User: The target is a WXG100 family type VII secretion target from Streptomyces, possibly a single domain of it, and the binder is a nanobody.

Target sequence: MSREYDFAAADRISRELSRLIAKLDWFIWLRTTRRKALLGTPHSDNWQGAKRREFEKEYARQQAAFAHLRETASTLQASISSATEAAHAAQKKHEG

Starting design: EVQLLESGGGEVQPGGSLRLSCAASGFTGILIAMSWYRQAPGKQREWVSVILVGDKTHYAESVKGRFTISRDNAKNTLYLQMSSLRAEDTAVYYCVRFEEVRRGGIVEYVEYWGQGTLVTVKP

Modelled complex:
């Protein structure tokens, strides 16, 4: 019977998604800068060969997983935003 | 054409303040973070501060309480408010933009660097 949009729940979920996205962004940034610091100094011994290739594959796989999770969280947050806008528009129509 | 333009550097007395700006234009990747780095003469480049898309900030221990990173989304501009400046803060300061880029099913993260702006804290 009550089909009204729960604005409070939408806000809570959106805030939780913002917290998740912030953690993912921090983690992605930190991992990338740590890798560059380790491998990018002009005078460090270069880490080469099969072990380096294995590291790069695993690094890329992990970064892709974090990127996917971030994208999923962003997409859900955008959907909630759209639903909230639609609910406001419907509410304004009834008040007018 | 991507561009990062720093400004606001200059000479200042110890204990003084400066505000650095970095205007970004032409970027089409997914913004993850913007940051400031600095490099003093004869030293390695060091991280100063970072601000994430959600405006969460982090600082190097050496600048906590003295520097504030912020940004203005409408102007696409990054700021660094520096106060209580010390001689050891003398450096070229770089604006850095960190983006997610997709290439052939591979997710990569790319840093774009500005040209730098010189901050000199006089004795």
């Amino acid at each position: 019977m009550s089909r009204e949009y729960d604005f409070a729940a939408a806000d809570r979920i959106s805030r939780e998604l913002s917290r998740l996205i912030a953690k993912l962004d921090w983690f992605i940034w930190l991992r990338t800068t740590r890798r560059k610091a380790l491998l990018g100094t002009p005078h460090s011994d270069n880490w080469q060969g099969a072990k380096r290739r294995e590291f790069e594959k695993e690094y890329a796989r992990q970064q892709a997983a974090f990127a996917h999770l971030r994208e999923t969280a962003s997409t859900l947050q955008a959907s909630i935003s759209s639903a909230t806008e639609a609910a406001h528009a419907a509410q304004k129509k009834h008040e007018g | 054409e991507v561009q990062l333009l720093e400004s606001g550097g200059g000479e200042v007395q110890p204990g003084g303040s400066l505000r650095l700006s970095c205007a970004a234009s032409g970027f089409t990747g997914i913004l993850i973070a913007m940051s400031w780095y600095r490099q003093a003469p004869g030293k390695q480049r060091e991280w100063v501060s970072v601000i994430l898309v959600g405006d969460k900030t982090h600082y190097a221990e050496s600048v906590k309480g003295r520097f504030t990173i912020s940004r203005d989304n409408a102007k696409n501009t990054l700021y660094l408010q520096m106060s209580s400046l010390r001689a050891e803060d003398t450096a070229v300061y770089y604006c850095v933009r960190f983006e997610e880029v997709r290439r052939g099913g591979i997710v990569e993260y790319v840093e774009y660097w500005g040209q730098g702006t010189l901050v000199t804290v006089k004795p």

How does this design sit on the target?

Expert: It lies against a helical surface. Numbered sequentially along each chain, the binder's Ala33, Trp47, Val50 and Phe98 gather around target Trp29, while its Leu52 and His58 meet target Trp26. Binder Ile32, Val107 and Tyr109 extend the contact across target Asp25, Ile28, Gln63, Ala67 and Arg70. Salt bridges join binder Arg102 to target Glu71 and binder Glu111 to target Lys36. All structures and binding effects here are computed, and only experiments could confirm them.

User: The first round changes binder Val53 to His and Glu111 to Leu. What happens?

Expert: Val53, in CDR2, grazes target Asp25 and Arg70, and Glu111, in CDR3, pairs with target Lys36. The modelled interaction gets much weaker, and no reliable pose emerges. Leucine cannot form the salt bridge, which may matter in this setting. The starting design stays the best design so far.

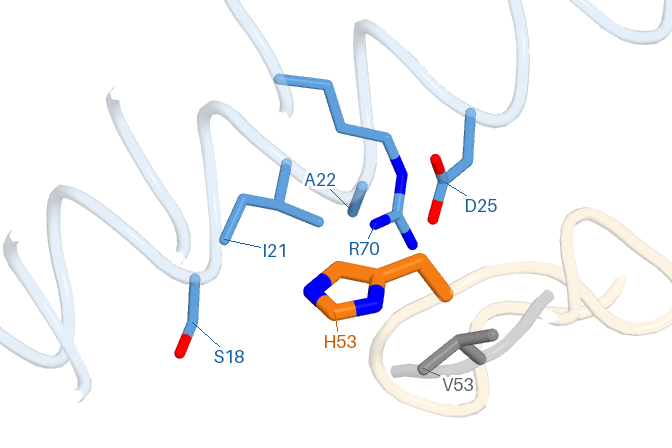
Val53 to His, overlaid on the earlier pose, with the old side chain gray, the new one orange, and target residues including Asp25 and Arg70 blue. Here and below, any dashes link polar atoms that lie close in one sampled model; some don't hold up in repeat predictions, and the text doesn't count them.

User: What about Phe98 to Leu with Glu111 to Leu?

Expert: Phe98, in CDR3, rests against target Ile28, Trp29 and Thr32, and Glu111 has its salt bridge. Again the predicted interaction is far weaker, with the binder's placement uncertain. The lost charge pair is a shared suspect, though neither round tests it alone.

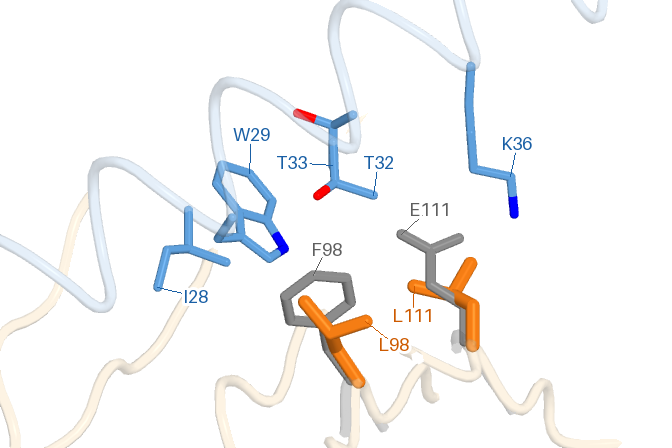
Phe98 to Leu and Glu111 to Leu, overlaid on the earlier pose near target Trp29, Thr32 and Lys36.

User: And Ile32 to Leu with Tyr109 to Val?

Expert: Ile32, in CDR1, touches target Asp25 and Arg70, while Tyr109, in CDR3, meets target Ile28 and Gln63. This pair weakens the modelled interaction. The new contacts are unclear, but valine probably lacks the ring's reach, and leucine's different branching may alter the fit.

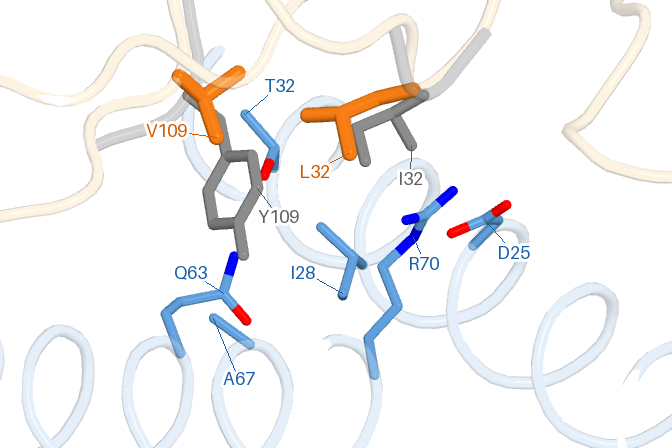
Tyr109 to Val and Ile32 to Leu, overlaid on the earlier pose near target Asp25, Ile28 and Gln63.

User: How do Val50 to Glu and His58 to Phe fare?

Expert: Both sit in CDR2, Val50 against target Trp29 and His58 against target Trp26. The computed interaction becomes much weaker, without a dependable pose. Burying glutamate's charge against a tryptophan could be costly, although the phenylalanine may also contribute.

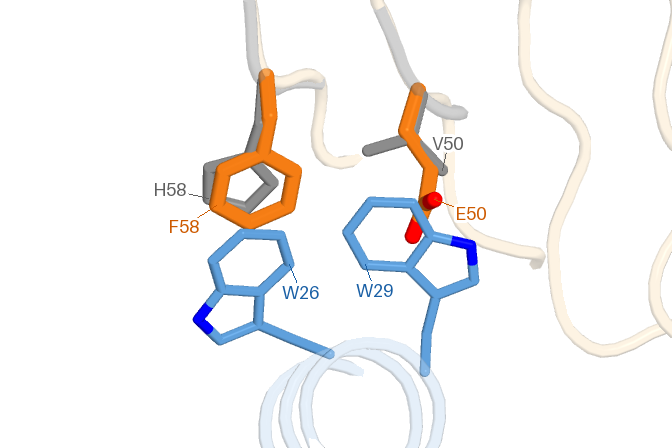
Val50 to Glu and His58 to Phe, overlaid on the earlier pose near target Trp26 and Trp29.

User: What follows from Ile32 to Asp and Leu52 to Arg?

Expert: Ile32 contacts target Asp25 and Arg70, and Leu52, in CDR2, covers target Asp25 and Trp26. A much weaker interaction is predicted, with no settled arrangement. Despite the target's nearby charges, these positions may depend more on close nonpolar packing than on charge pairing.

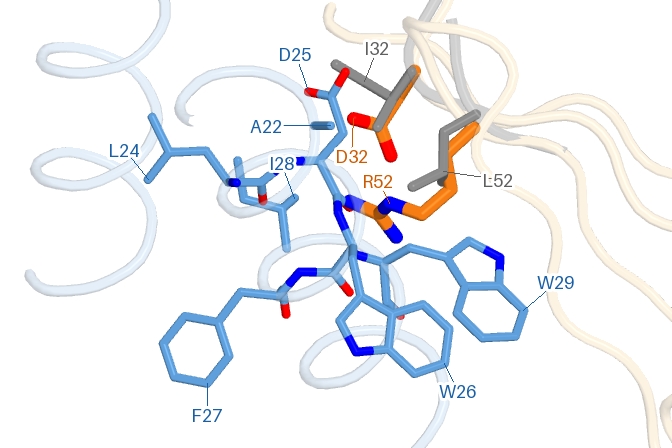
Leu52 to Arg and Ile32 to Asp, overlaid on the earlier pose near target Asp25 and Trp26.

User: Suppose the mutations are Ala33 to Met and Phe98 to Trp?

Expert: Ala33, in CDR1, touches target Trp29, as does Phe98, which also reaches target Ile28 and Thr32. The modelled interaction weakens sharply. The pose is unreliable, but enlarging two side chains beside the same tryptophan plausibly crowds it.

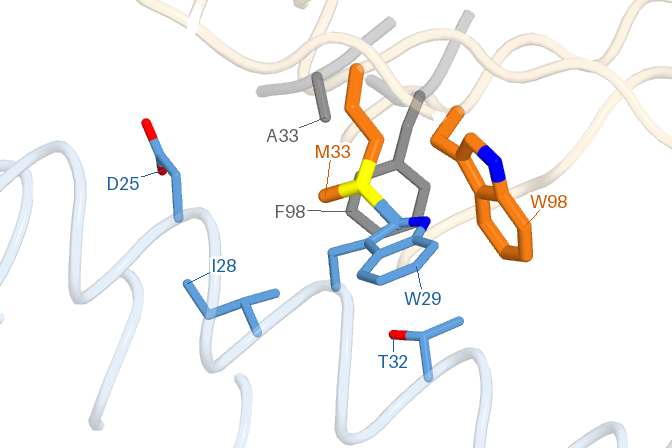
Phe98 to Trp and Ala33 to Met beside target Ile28, Trp29 and Thr32.

User: What do Val50 to Trp and His58 to Ile do?

Expert: Val50 lies against target Trp29, and His58 against target Trp26. The interaction comes out far weaker in the prediction, and the binder has no clear position. Tryptophan may be too large for valine's space, while isoleucine gives up histidine's flat ring.

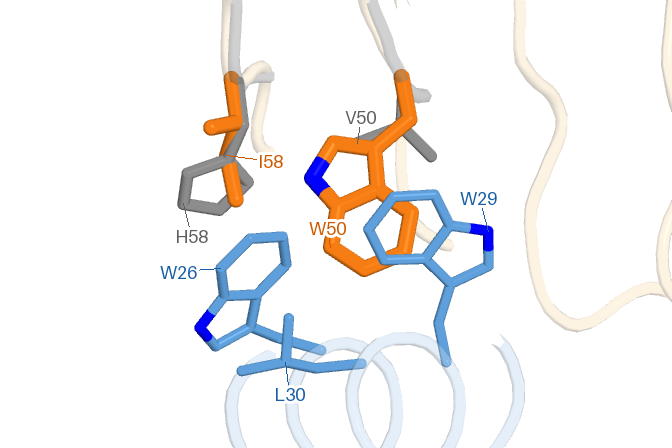
Val50 to Trp and His58 to Ile, overlaid on the earlier pose near target Trp26 and Trp29.

User: And Val50 to Tyr with His58 to Leu?

Expert: The same contacts with target Trp29 and Trp26 are at stake. Here too the modelled interaction is much weaker and the pose unresolved. All three replacements of Val50 are consistent with a tight, nonpolar space, though each comes with a change at binder His58.

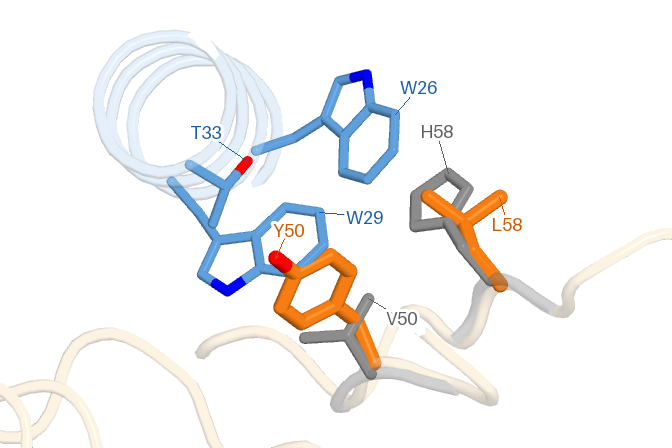
Val50 to Tyr and His58 to Leu, overlaid on the earlier pose near target Trp26 and Trp29.

User: How about Ile30 to Arg and Leu52 to Tyr?

Expert: Ile30, in CDR1, only brushes target Arg70, whereas Leu52 presses against target Asp25 and Trp26. The predicted interaction gets weaker. With no trustworthy structure, repulsion between the arginines and crowding by the tyrosine remain possibilities.

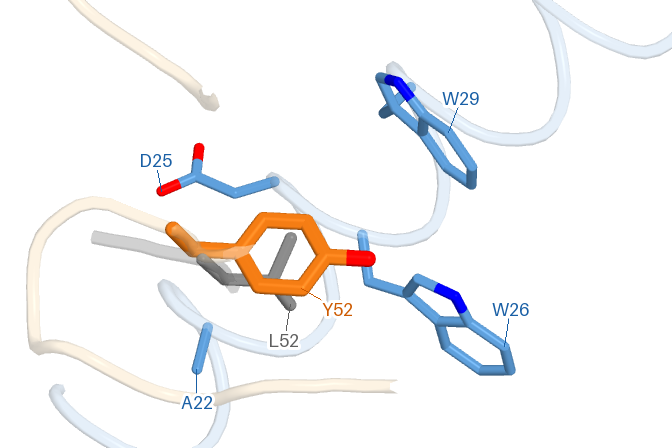
Leu52 to Tyr beside target Asp25, Trp26 and Trp29.

User: What comes of His58 to Tyr and Tyr109 to Leu?

Expert: His58 meets target Trp26, and Tyr109 spans target Ile28 and Gln63. The result is a weaker modelled interaction of uncertain geometry. Leucine may cover that patch less well than a broad ring, or the new tyrosine may fit poorly.

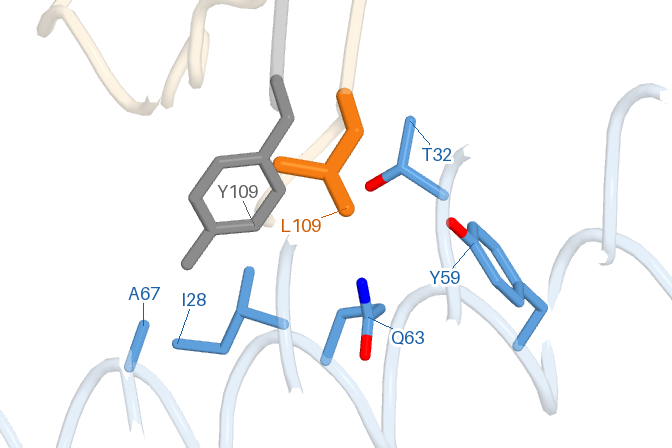
Tyr109 to Leu beside target Ile28, Gln63 and Ala67.

User: And His58 to Lys with Phe98 to Thr?

Expert: His58 touches target Trp26, and Phe98 touches target Ile28, Trp29 and Thr32. The computed interaction is essentially unchanged, so neither mutation is kept. Lys58 still lies against target Trp26, Thr98 retains only target Trp29, and binder Ile32 loses target Asp25. A large ring at binder position 98 appears dispensable.

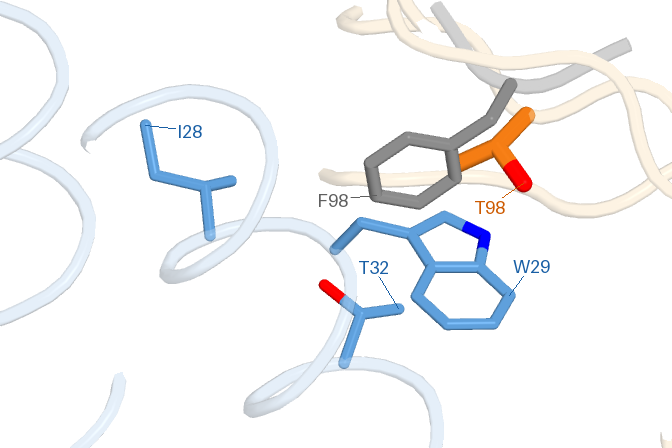
Phe98 to Thr beside target Ile28, Trp29 and Thr32.

User: What happens with Val53 to His and Phe98 to Leu?

Expert: Val53 skims target Asp25 and Arg70, while Phe98 covers target Ile28, Trp29 and Thr32. The modelled interaction gets much stronger, and both mutations carry forward in the best design so far. His53 settles against target Ser18, Ile21 and Ala22, and Leu98 against target Trp29. The backbone of binder Leu31 gains a hydrogen bond to target Arg70, and binder Ile32 reaches target Ile28.

Histidine seems to extend the interface along the helix, while the smaller leucine may let CDR1 sit closer. Each fares badly when paired instead with Glu111 to Leu, so neither can take sole credit.

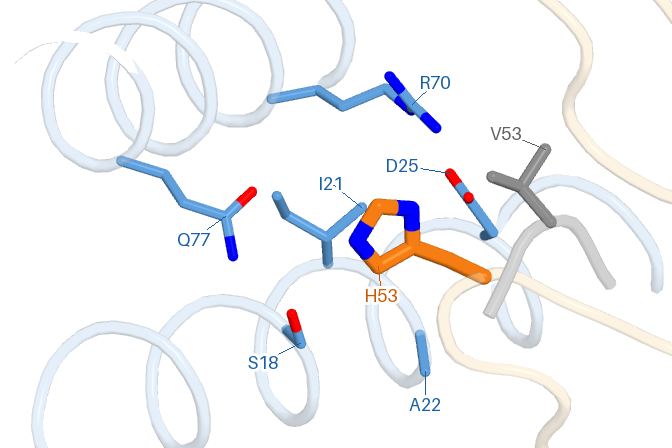
Val53 to His beside target Ser18, Ile21 and Ala22.

User: From that design, what do Lys56 to Arg and Tyr109 to Arg do?

Expert: Lys56, in CDR2, rests on target Ala22, and Tyr109 on target Ile28 and Gln63. The predicted interaction weakens, so the pair is dropped. Both arginines keep the same partners, leaving the decline unexplained by contacts.

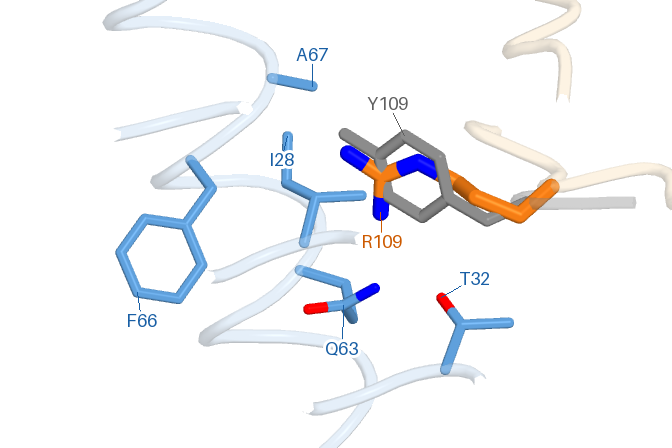
Tyr109 to Arg beside target Ile28 and Gln63.

User: What about Leu52 to Phe and Tyr109 to Phe?

Expert: Leu52 contacts target Asp25 and Trp26, and Tyr109 contacts target Ile28 and Gln63. The modelled interaction is weaker than in the best design so far. Phe52 adds target Trp29 and Phe109 adds target Ala67, but binder Ile32, Val50 and His53 lose target Ile28, Trp26 and Ser18, respectively. The local gains may come at the expense of the surrounding fit.

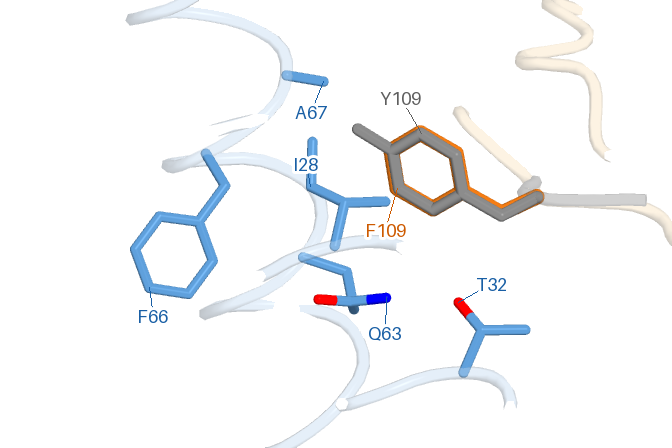
Tyr109 to Phe beside target Ile28, Gln63 and Ala67.

User: How do His58 to Ser and Glu100 to Trp compare?

Expert: His58 lies against target Trp26, and Glu100, in CDR3, lightly touches target Ala67 and Arg70. These mutations make the computed interaction weaker. Ser58 keeps its partner, but Trp100 merely grazes target Ala67, Arg70 and Glu71. Binder Tyr109 gains a hydrogen bond to the backbone of target Gln63, while binder Val50 and Lys56 lose target Trp26 and Ala22, respectively. The lost packing may outweigh that bond.

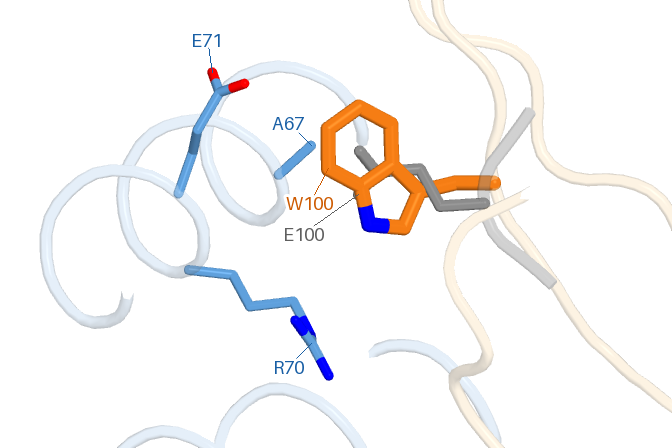
Glu100 to Trp beside target Ala67, Arg70 and Glu71.

User: And Ile106 to Pro with Glu111 to Leu?

Expert: Ile106, in CDR3, has no lasting contact with the target, and Glu111 now only brushes target Thr32 and Thr33. The modelled interaction gets stronger, so both mutations join the best design so far. Leu111 nestles against both threonines, Pro106 still has no steady partner, and binder Ser35, Tyr37 and Val96 gain contact with target Trp29.

Unlike in the early rounds, Glu111 has no salt bridge to lose, which may explain why leucine, a good match for threonine's methyl groups, now fits. Proline could also help by shaping the loop.

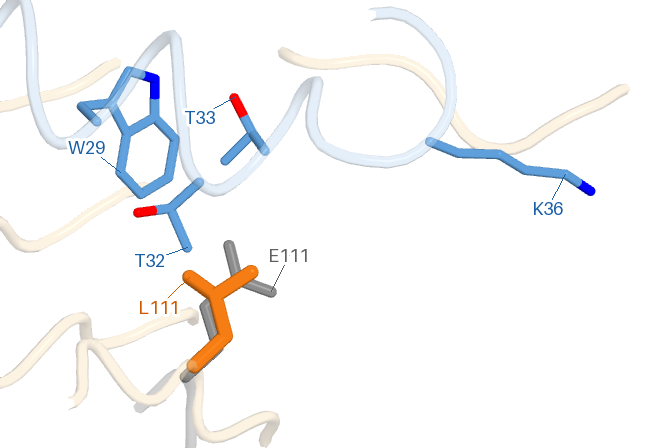
Glu111 to Leu beside target Thr32, Thr33 and Lys36.

User: On this background, what do Leu52 to Phe and Tyr109 to Phe do?

Expert: Leu52 still meets target Asp25 and Trp26, and Tyr109 still meets target Ile28 and Gln63. This time the predicted interaction is much weaker, with no convincing pose. The more closely packed interface may leave less room for a ring at binder position 52, and the tyrosine's lost hydroxyl could matter too.

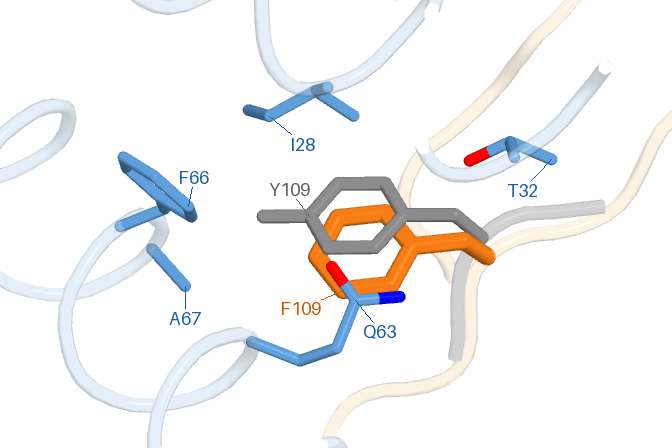
Tyr109 to Phe, overlaid on the earlier pose near target Ile28 and Gln63.

User: What about Ile32 to Glu and Tyr109 to Leu?

Expert: Ile32 touches target Asp25, Ile28 and Arg70, while Tyr109 touches target Ile28 and Gln63. The modelled interaction weakens greatly, leaving the placement in doubt. Glutamate might be repelled by target Asp25, and both mutations could disturb the packing around target Ile28.

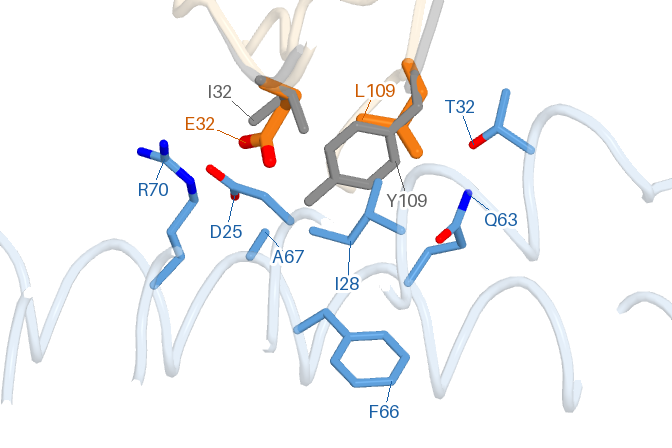
Tyr109 to Leu and Ile32 to Glu, overlaid on the earlier pose near target Asp25, Ile28 and Gln63.

User: And His58 to Lys with Tyr109 to Phe?

Expert: His58 rests against target Trp26, and Tyr109 against target Ile28 and Gln63. A far weaker interaction is computed, with no reliable contacts to explain it. Lys58 is tolerated in an earlier round, which casts suspicion on losing the tyrosine's hydroxyl, but the background differs.

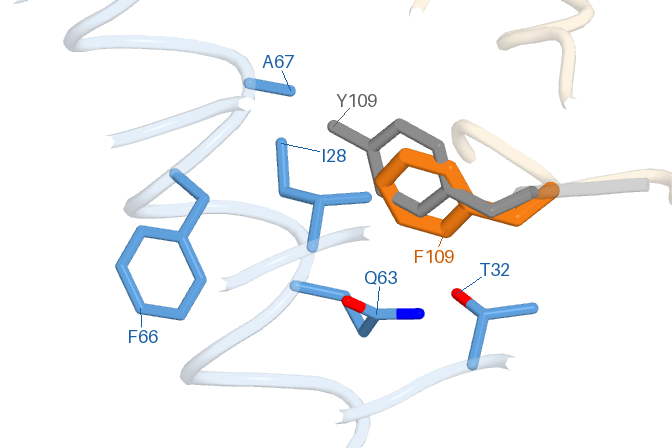
Tyr109 to Phe, overlaid on the earlier pose near target Ile28, Gln63 and Ala67.

User: Which design ranks highest, and what does this target want from a binder?

Expert: The best overall carries Val53 to His, Phe98 to Leu, Ile106 to Pro and Glu111 to Leu. Its modelled interaction is much stronger than the starting design's, and its interface is predicted with moderate confidence.

Final design: EVQLLESGGGEVQPGGSLRLSCAASGFTGILIAMSWYRQAPGKQREWVSVILHGDKTHYAESVKGRFTISRDNAKNTLYLQMSSLRAEDTAVYYCVRLEEVRRGGPVEYVLYWGQGTLVTVKP

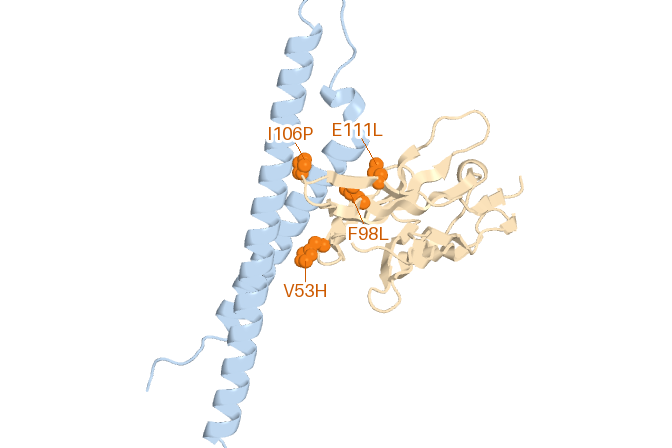
The final complex, with the target pale blue, the binder pale orange and the side chains that differ from the start as orange spheres.

The predictions favor a snug, mostly nonpolar cradle for target Trp29, formed by binder Ala33, Ser35, Tyr37, Val50, Val96 and Leu98, with binder Val50, Leu52 and His58 against target Trp26. Around it, they favor a branched, nonpolar Ile32 and an aromatic Tyr109 from the binder over target Ile28. Binder His53 offers its ring to target Ser18 and Ile21, and binder Leu111 suits target Thr32 and Thr33, though it is favored here only alongside the other three retained mutations.

They disfavor extra bulk at binder positions 33, 50, 52 and 98, charges at 32, 50 and 52, and every tested replacement of binder Tyr109, even phenylalanine. They also suggest caution about removing a salt bridge while the pose still uses it. Because the mutations all come in pairs, each preference is an inference that may depend on the rest of the design.